# A nanobody against the ATP synthase epsilon subunit

Our starting design is a nanobody modelled against a strand-rich face of the F0F1 ATP synthase epsilon subunit from Nitrosophilus.

The target: MKSLFDLIIISPTKKLIIKDIEFFRGEDESGTFGILAHHIEFLTILTRSIGIIKKDGKEQYIALNKGILRFNDNKLFITTREFIISDKLEMLKDIIDKKFKKIEEQEKVFRHNIQKLEKEFIKKVIKMEKELE

The starting binder: QVQLQESGGGLVQAGGSLRLSCAVSGSSFSTYAMDWYRQAPGKQRELVASLLPGGTTIYADSVKGRFTITRDNAKNTVYLQMNSLKPEDTAVYYCHAQAALRKLGAPPEDYWGQGTQVTVSS

In silico complex, binder last:
Amino acid sequence: MKSLFDLIIISPTKKLIIKDIEFFRGEDESGTFGILAHHIEFLTILTRSIGIIKKDGKEQYIALNKGILRFNDNKLFITTREFIISDKLEMLKDIIDKKFKKIEEQEKVFRHNIQKLEKEFIKKVIKMEKELE
Amino acid sequence: QVQLQESGGGLVQAGGSLRLSCAVSGSSFSTYAMDWYRQAPGKQRELVASLLPGGTTIYADSVKGRFTITRDNAKNTVYLQMNSLKPEDTAVYYCHAQAALRKLGAPPEDYWGQGTQVTVSS
Repeated sequence: MKSLFDLIIISPTKKLIIKDIEFFRGEDESGTFGILAHHIEFLTILTRSIGIIKKDGKEQYIALNKGILRFNDNKLFITTREFIISDKLEMLKDIIDKKFKKIEEQEKVFRHNIQKLEKEFIKKVIKMEKELE
Repeated sequence: QVQLQESGGGLVQAGGSLRLSCAVSGSSFSTYAMDWYRQAPGKQRELVASLLPGGTTIYADSVKGRFTITRDNAKNTVYLQMNSLKPEDTAVYYCHAQAALRKLGAPPEDYWGQGTQVTVSS
């Protein structure tokens, strides 16, 4: 029996549901981590980084503009400012460096709101965790 | 093939309530995530609410506590109850259905309604 899990990715402008993935690799402040099926409950804050999704023996990359990752009940839930999936790693590196960095620089002009935005994302993840259970 | 038709939009005063409906035709209604998006003039379309197949609901922070998404599987209909409406809720509201991807790299299977205008006057 192959151990698989579902991935749900949400941003303010779009959502994607991917069934039966084999693993996810991501990055938080502590470094790179991996998620496999039936992983223990896990909650972390994602960096502006490129992750890996494996499904049906194939891998694709996902550019993530920070976010919150929660694994529970064999489902991986990601809430992010923006995400883009591609098999072209160099394209995603450009998006990270140019598009996502531009958004971050604009937010530095209004620096006082950054903490509120992160706190609001954390509150949303905690509320969604209670609703999923 | 899935078709979506919104109804229930209109003009309402700030503080009022409105209920949008989305009739879904075609098979497999229960397997789709059902969403409401909105787009105000000059702005990017944004996710307002999502109801996942397992019953999990997701709301944009700007509408949390005021809007409620529900579904009626017997009528193949999704609702958005909008309470305590504000002028900034003025937008075209779109119903959206999304199937989970079965193969990585395939185009997403999703369907859009034509939209219904909601206008909240001050």

We number sequentially along each chain, without an antibody scheme. Every structure here, and every gain or loss, is a computed estimate rather than a measurement.

The binder gathers around target K15, with D35 forming a salt bridge, Q98 hydrogen bonding, and S50 and L52 lying against it. In CDR3, L101 pairs backbones with target I17, while L104 rests on target I18, I53, K55 and Q60. The framework meets the target's loop at P12 and T13.

We compare each design with the best so far, which we call the reference.

## 1. A33H, A100R and L104M

Together, these changes are expected to hurt badly. The binder can no longer be placed reliably, so we can reason only from the old contacts. Binder A100 lies against target I17 and K19, where arginine might crowd the strand and repel the lysine. Histidine adds bulk near target K15, and methionine replaces a well-surrounded leucine. Any of these could be responsible.

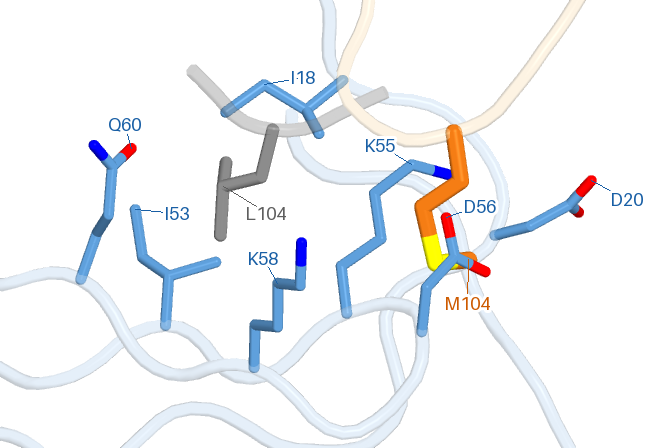
L104M overlaid on the reference pose near target I18, I53, K55 and Q60, with the old side chain gray, the new one orange and the target blue. Throughout, dashed lines are the polar contacts of just the one model drawn; a bond that most other predictions lack is treated as absent in the text.

## 2. G54W, L101I and K103T

This design comes out ahead in the prediction. In CDR2, glycine had no lasting contact, whereas W54 reaches target I8 and K75, plausibly covering their nonpolar carbons with its broad ring. Binder I101 keeps the contacts with target L16 and I18 and extends the backbone pairing from I17 to K19. Isoleucine's preference for strands may help there. Position 103 only grazes target K55, before and after. We cannot divide the credit, and all three changes enter the reference.

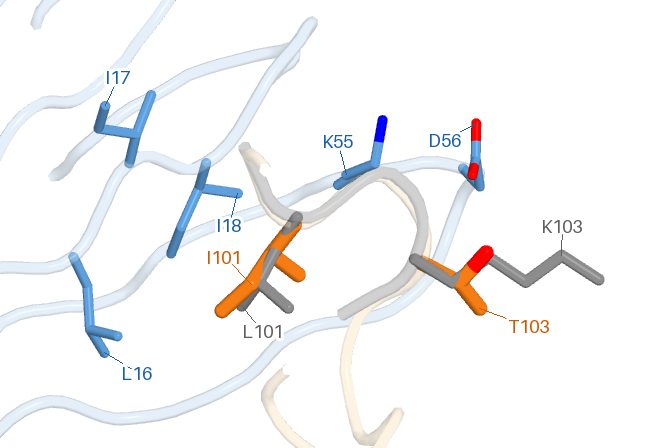
L101I and K103T beside target L16, I17, I18 and K55.

## 3. W54F, R102G and G105N

Here the prediction falls far behind, with no dependable placement. Binder R102 hydrogen bonds to target K55 through backbone. Glycine could do that too, but may loosen CDR3, while asparagine at 105 could restrict a turn near target Q60. Phenylalanine shrinks the ring at 54, though that seems an incomplete explanation, since the start manages with glycine.

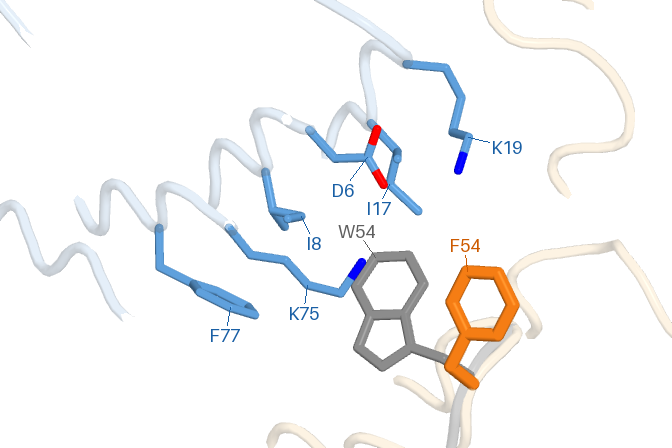
W54F overlaid near target I8, K75 and F77.

## 4. I58F and R102Y

This pair is expected to help, and becomes the reference. Binder Y102 preserves the backbone bond with target K55 and adds contact with K19. A neutral ring can lie along a lysine's carbon chain, and may suit these positive neighbors better than arginine. Binder F58 touches target I10, as isoleucine did. Elsewhere, binder L52 gains target I17 and binder T56 gains F77, so the benefit may be spread out.

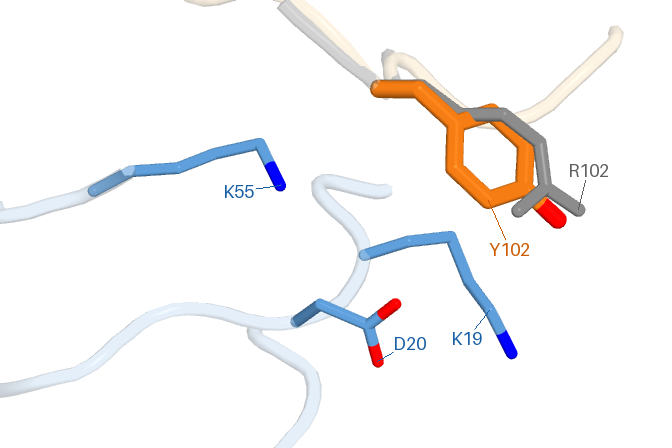
R102Y beside target K19, D20 and K55.

## 5. D35T and T103S

The design lands well behind, and the model cannot settle on a complex. Threonine removes the charge that lets binder D35 form its salt bridge with target K15. That is the likelier cause, since T103 hardly meets the target, but neither change is tested alone.

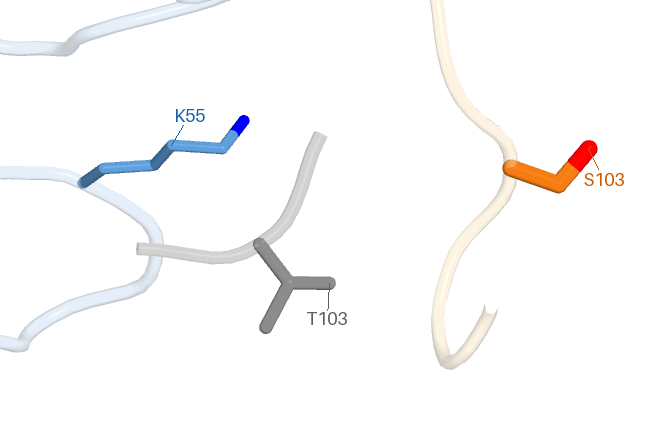
T103S overlaid near target K55.

## 6. D35Y, Q98W and L104Y

These three are expected to hurt severely, and leave the binding mode uncertain. Binder D35 and Q98 are the polar partners of target K15, and bulky rings would probably disrupt both. Tyrosine may also overfill the space L104 occupies against target I18 and I53.

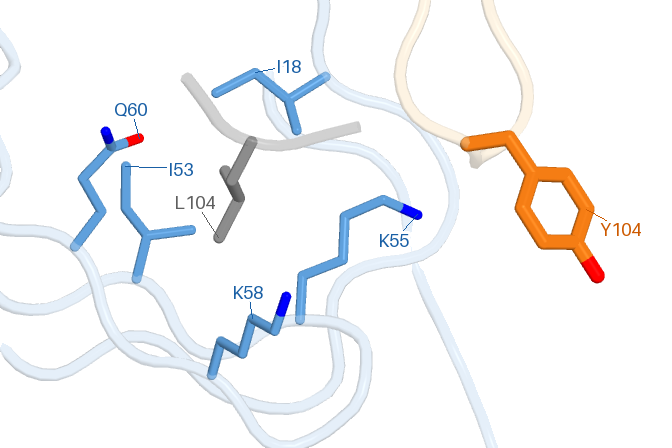
L104Y overlaid near target I18, I53, K55 and Q60.

## 7. Q98E and G105Y

Prediction puts this pair far behind, without a trustworthy pose. Glutamate might seem a natural partner for target K15, but binder Q98 also bonds to that residue's backbone. Its amide can donate a hydrogen bond, which a carboxylate cannot. Meanwhile, binder G105 has a backbone bond with target Q60 in this reference, and tyrosine could distort it.

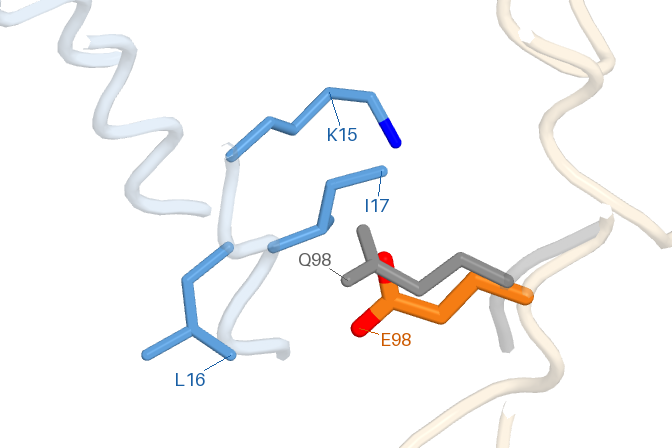
Q98E overlaid near target K15, L16 and I17.

## 8. D35E and Y102F

These changes are expected to hurt a great deal, and no clear docking survives. Both are conservative. Glutamate keeps the charge but adds a carbon, perhaps misaligning the bridge to target K15. Phenylalanine keeps the ring beside target K19 and loses only a hydroxyl. The old contacts do not readily explain so large a drop.

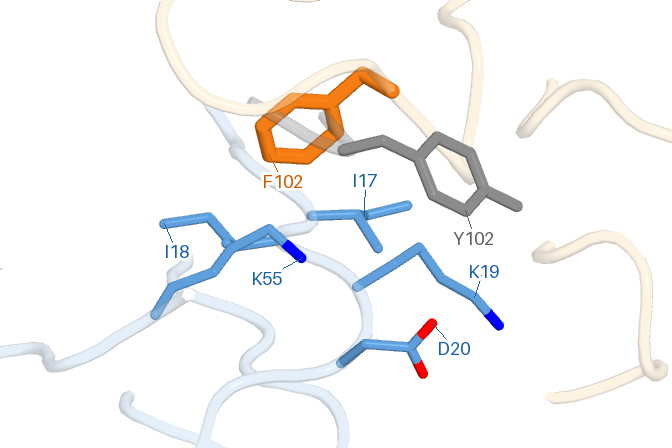
Y102F overlaid near target K19, D20 and K55.

## 9. L104S and P108I

The result is far behind the reference, with the predicted placement in doubt. Serine is probably too small and polar to replace binder L104 against the target's isoleucines. Binder P108 rests on target L16, and exchanging it also gives up a ring that may stiffen CDR3.

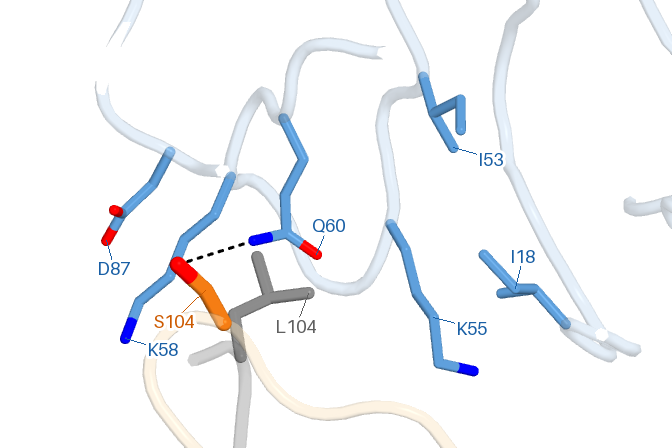
L104S beside target I18, I53, K55 and Q60.

## 10. S50P, L52E and P53Q

We expect this set to hurt heavily, and the model offers no firm pose. Binder L52 sits on target I8, I17 and F77, a hydrophobic patch where burying glutamate should be costly. Moving proline from 53 to 50 may also reshape CDR2 beside target K15.

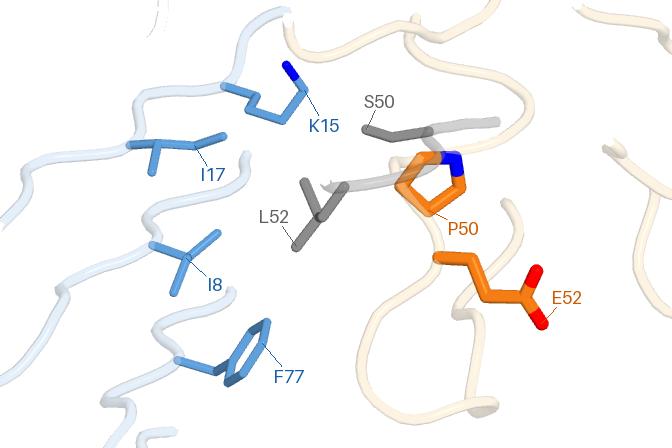
L52E and S50P overlaid near target I8, K15, I17 and F77.

## 11. S50D and W54V

This design also trails by a wide margin in the prediction, its position unresolved. Aspartate at 50 could attract target K15, but may crowd a second negative charge near binder D35. Valine probably cannot reach across target I8, I17 and K75 as W54 does here, and its branching may strain the loop.

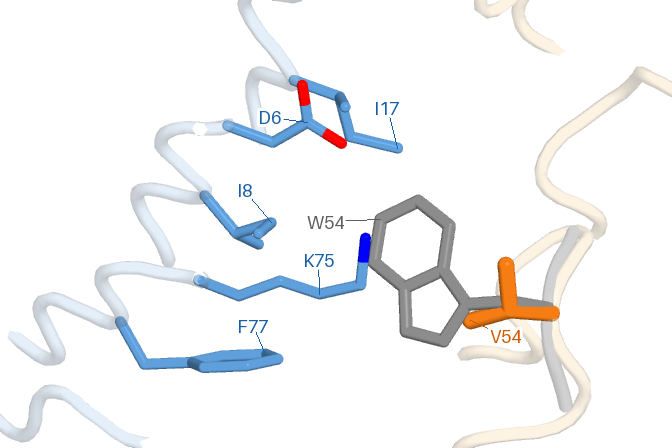
W54V overlaid near target I8, I17 and K75.

## 12. L52Y and A100G

The pair comes out far behind, with no convincing modelled complex. Tyrosine brings a ring to target I8, I17 and F77, but also a hydroxyl that may find no partner. Glycine removes binder A100's methyl from beside target I17 and K19, and could loosen the backbone pairing next door.

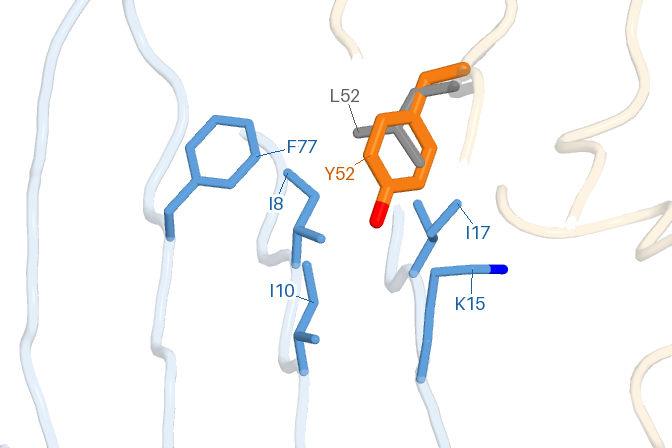
L52Y overlaid near target I8, I17 and F77.

## 13. A33K and Y102W

A large loss is expected from these changes, and the pose becomes unreliable. Binder A33 just brushes target K15 and I17, so lysine would put a long, positive side chain beside another. Tryptophan may also fit against target K19 less neatly than Y102.

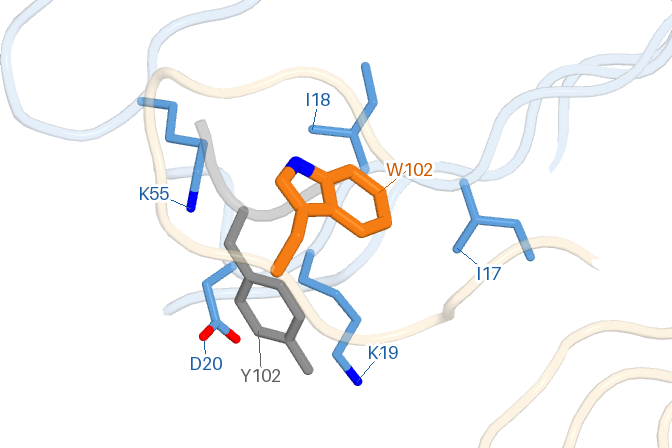
Y102W overlaid near target K19, D20 and K55.

## 14. Y102V and L104N

Prediction leaves this design well behind and unable to dock consistently. Valine gives up the ring lying on target K19. Asparagine is close to leucine in size, but presents a polar amide to target I18 and I53. Both changes plausibly weaken CDR3's packing.

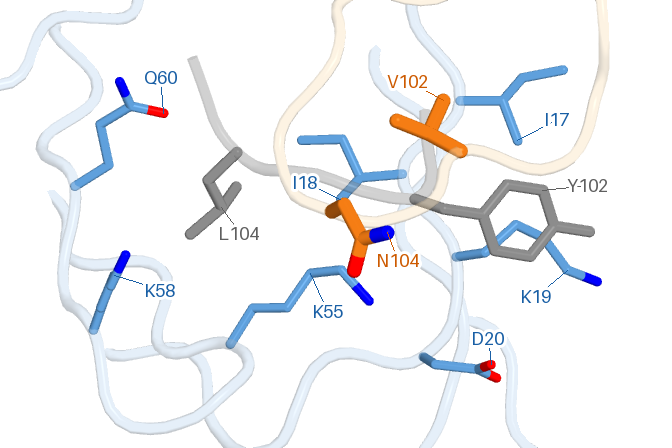
L104N and Y102V overlaid near target I18, K19, K55 and Q60.

## 15. A33S and L52F

This combination comes out ahead in the prediction, and we carry both changes forward. Where alanine only brushed target K15, S33 hydrogen bonds to it, suggesting room for a small polar group. Binder F52 keeps target I8, I17 and F77 and adds K15, offering a ring without tyrosine's hydroxyl.

The neighbors adjust too. Binder D35 and L47 now press against target K15, and W54 reaches target F77. Binder T56 loses F77, and G105 loses its bond with target Q60. The gain may reflect a closer enclosure of the lysine, though neither change is isolated.

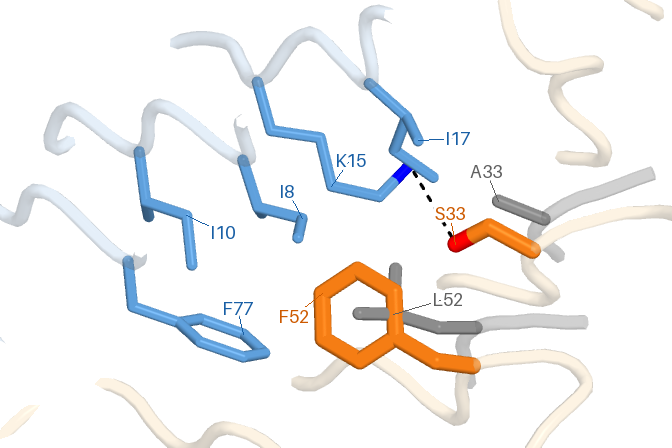
L52F and A33S beside target I8, K15, I17 and F77.

## 16. S33Y, W54D and A100Y

These changes are expected to hurt greatly, leaving no credible pose. Tyrosines replace small binder residues near target K15 and I17, where space is probably tight. Aspartate at 54 might attract target K75, but puts charge where tryptophan covered target I8 and F77.

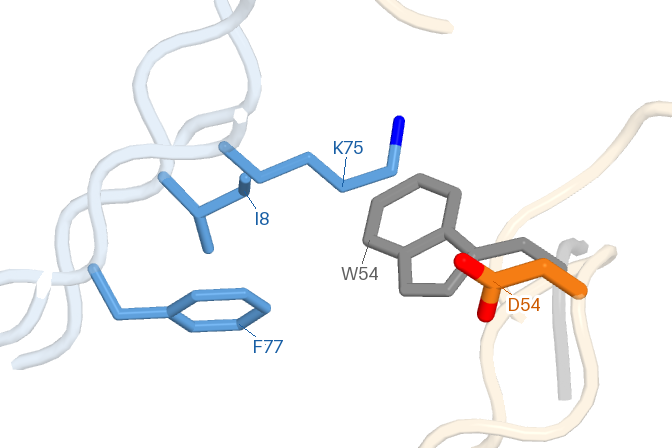
W54D overlaid near target I8, K75 and F77.

## What this target wants

Design 15 is the best overall, far ahead of the start in the prediction and with a confidently modelled interface. It carries A33S, L52F, G54W, I58F, L101I, R102Y and K103T.

Its sequence: QVQLQESGGGLVQAGGSLRLSCAVSGSSFSTYSMDWYRQAPGKQRELVASLFPWGTTFYADSVKGRFTITRDNAKNTVYLQMNSLKPEDTAVYYCHAQAAIYTLGAPPEDYWGQGTQVTVSS

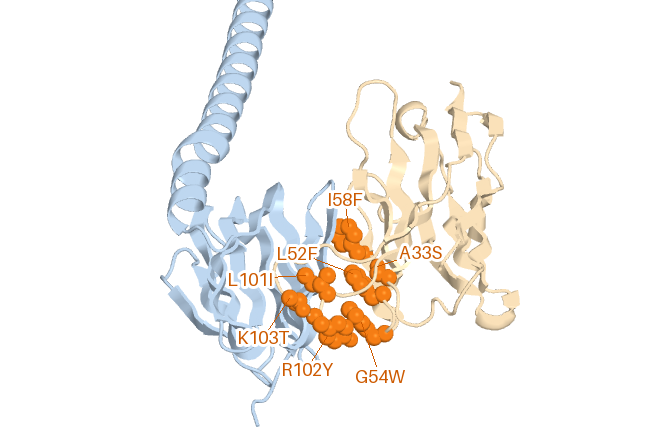
The whole final complex, with the target pale blue, the binder pale orange and side chains that differ from the start as orange spheres.

Because changes always come in groups, our lessons about single positions are inferences. The predictions favor surrounding target K15 with closely fitted polar partners: a small hydroxyl at binder 33, aspartate at 35 and glutamine at 98. Beside these, they favor aromatics, with binder F52 and W54 covering target I8 and F77, and F58 on target I10.

In CDR3, they favor a compact A100, I101 paired along the target strand, Y102 against target K19, and L104 on target I18 and I53. They disfavor designs with bulk at 33 or 100, acids at 50, 52 or 54, or replacements for D35, Q98 or G105. Above all, they favor keeping L104, since every design that replaces it, whether with a polar, aromatic or similar hydrophobic side chain, comes out far behind.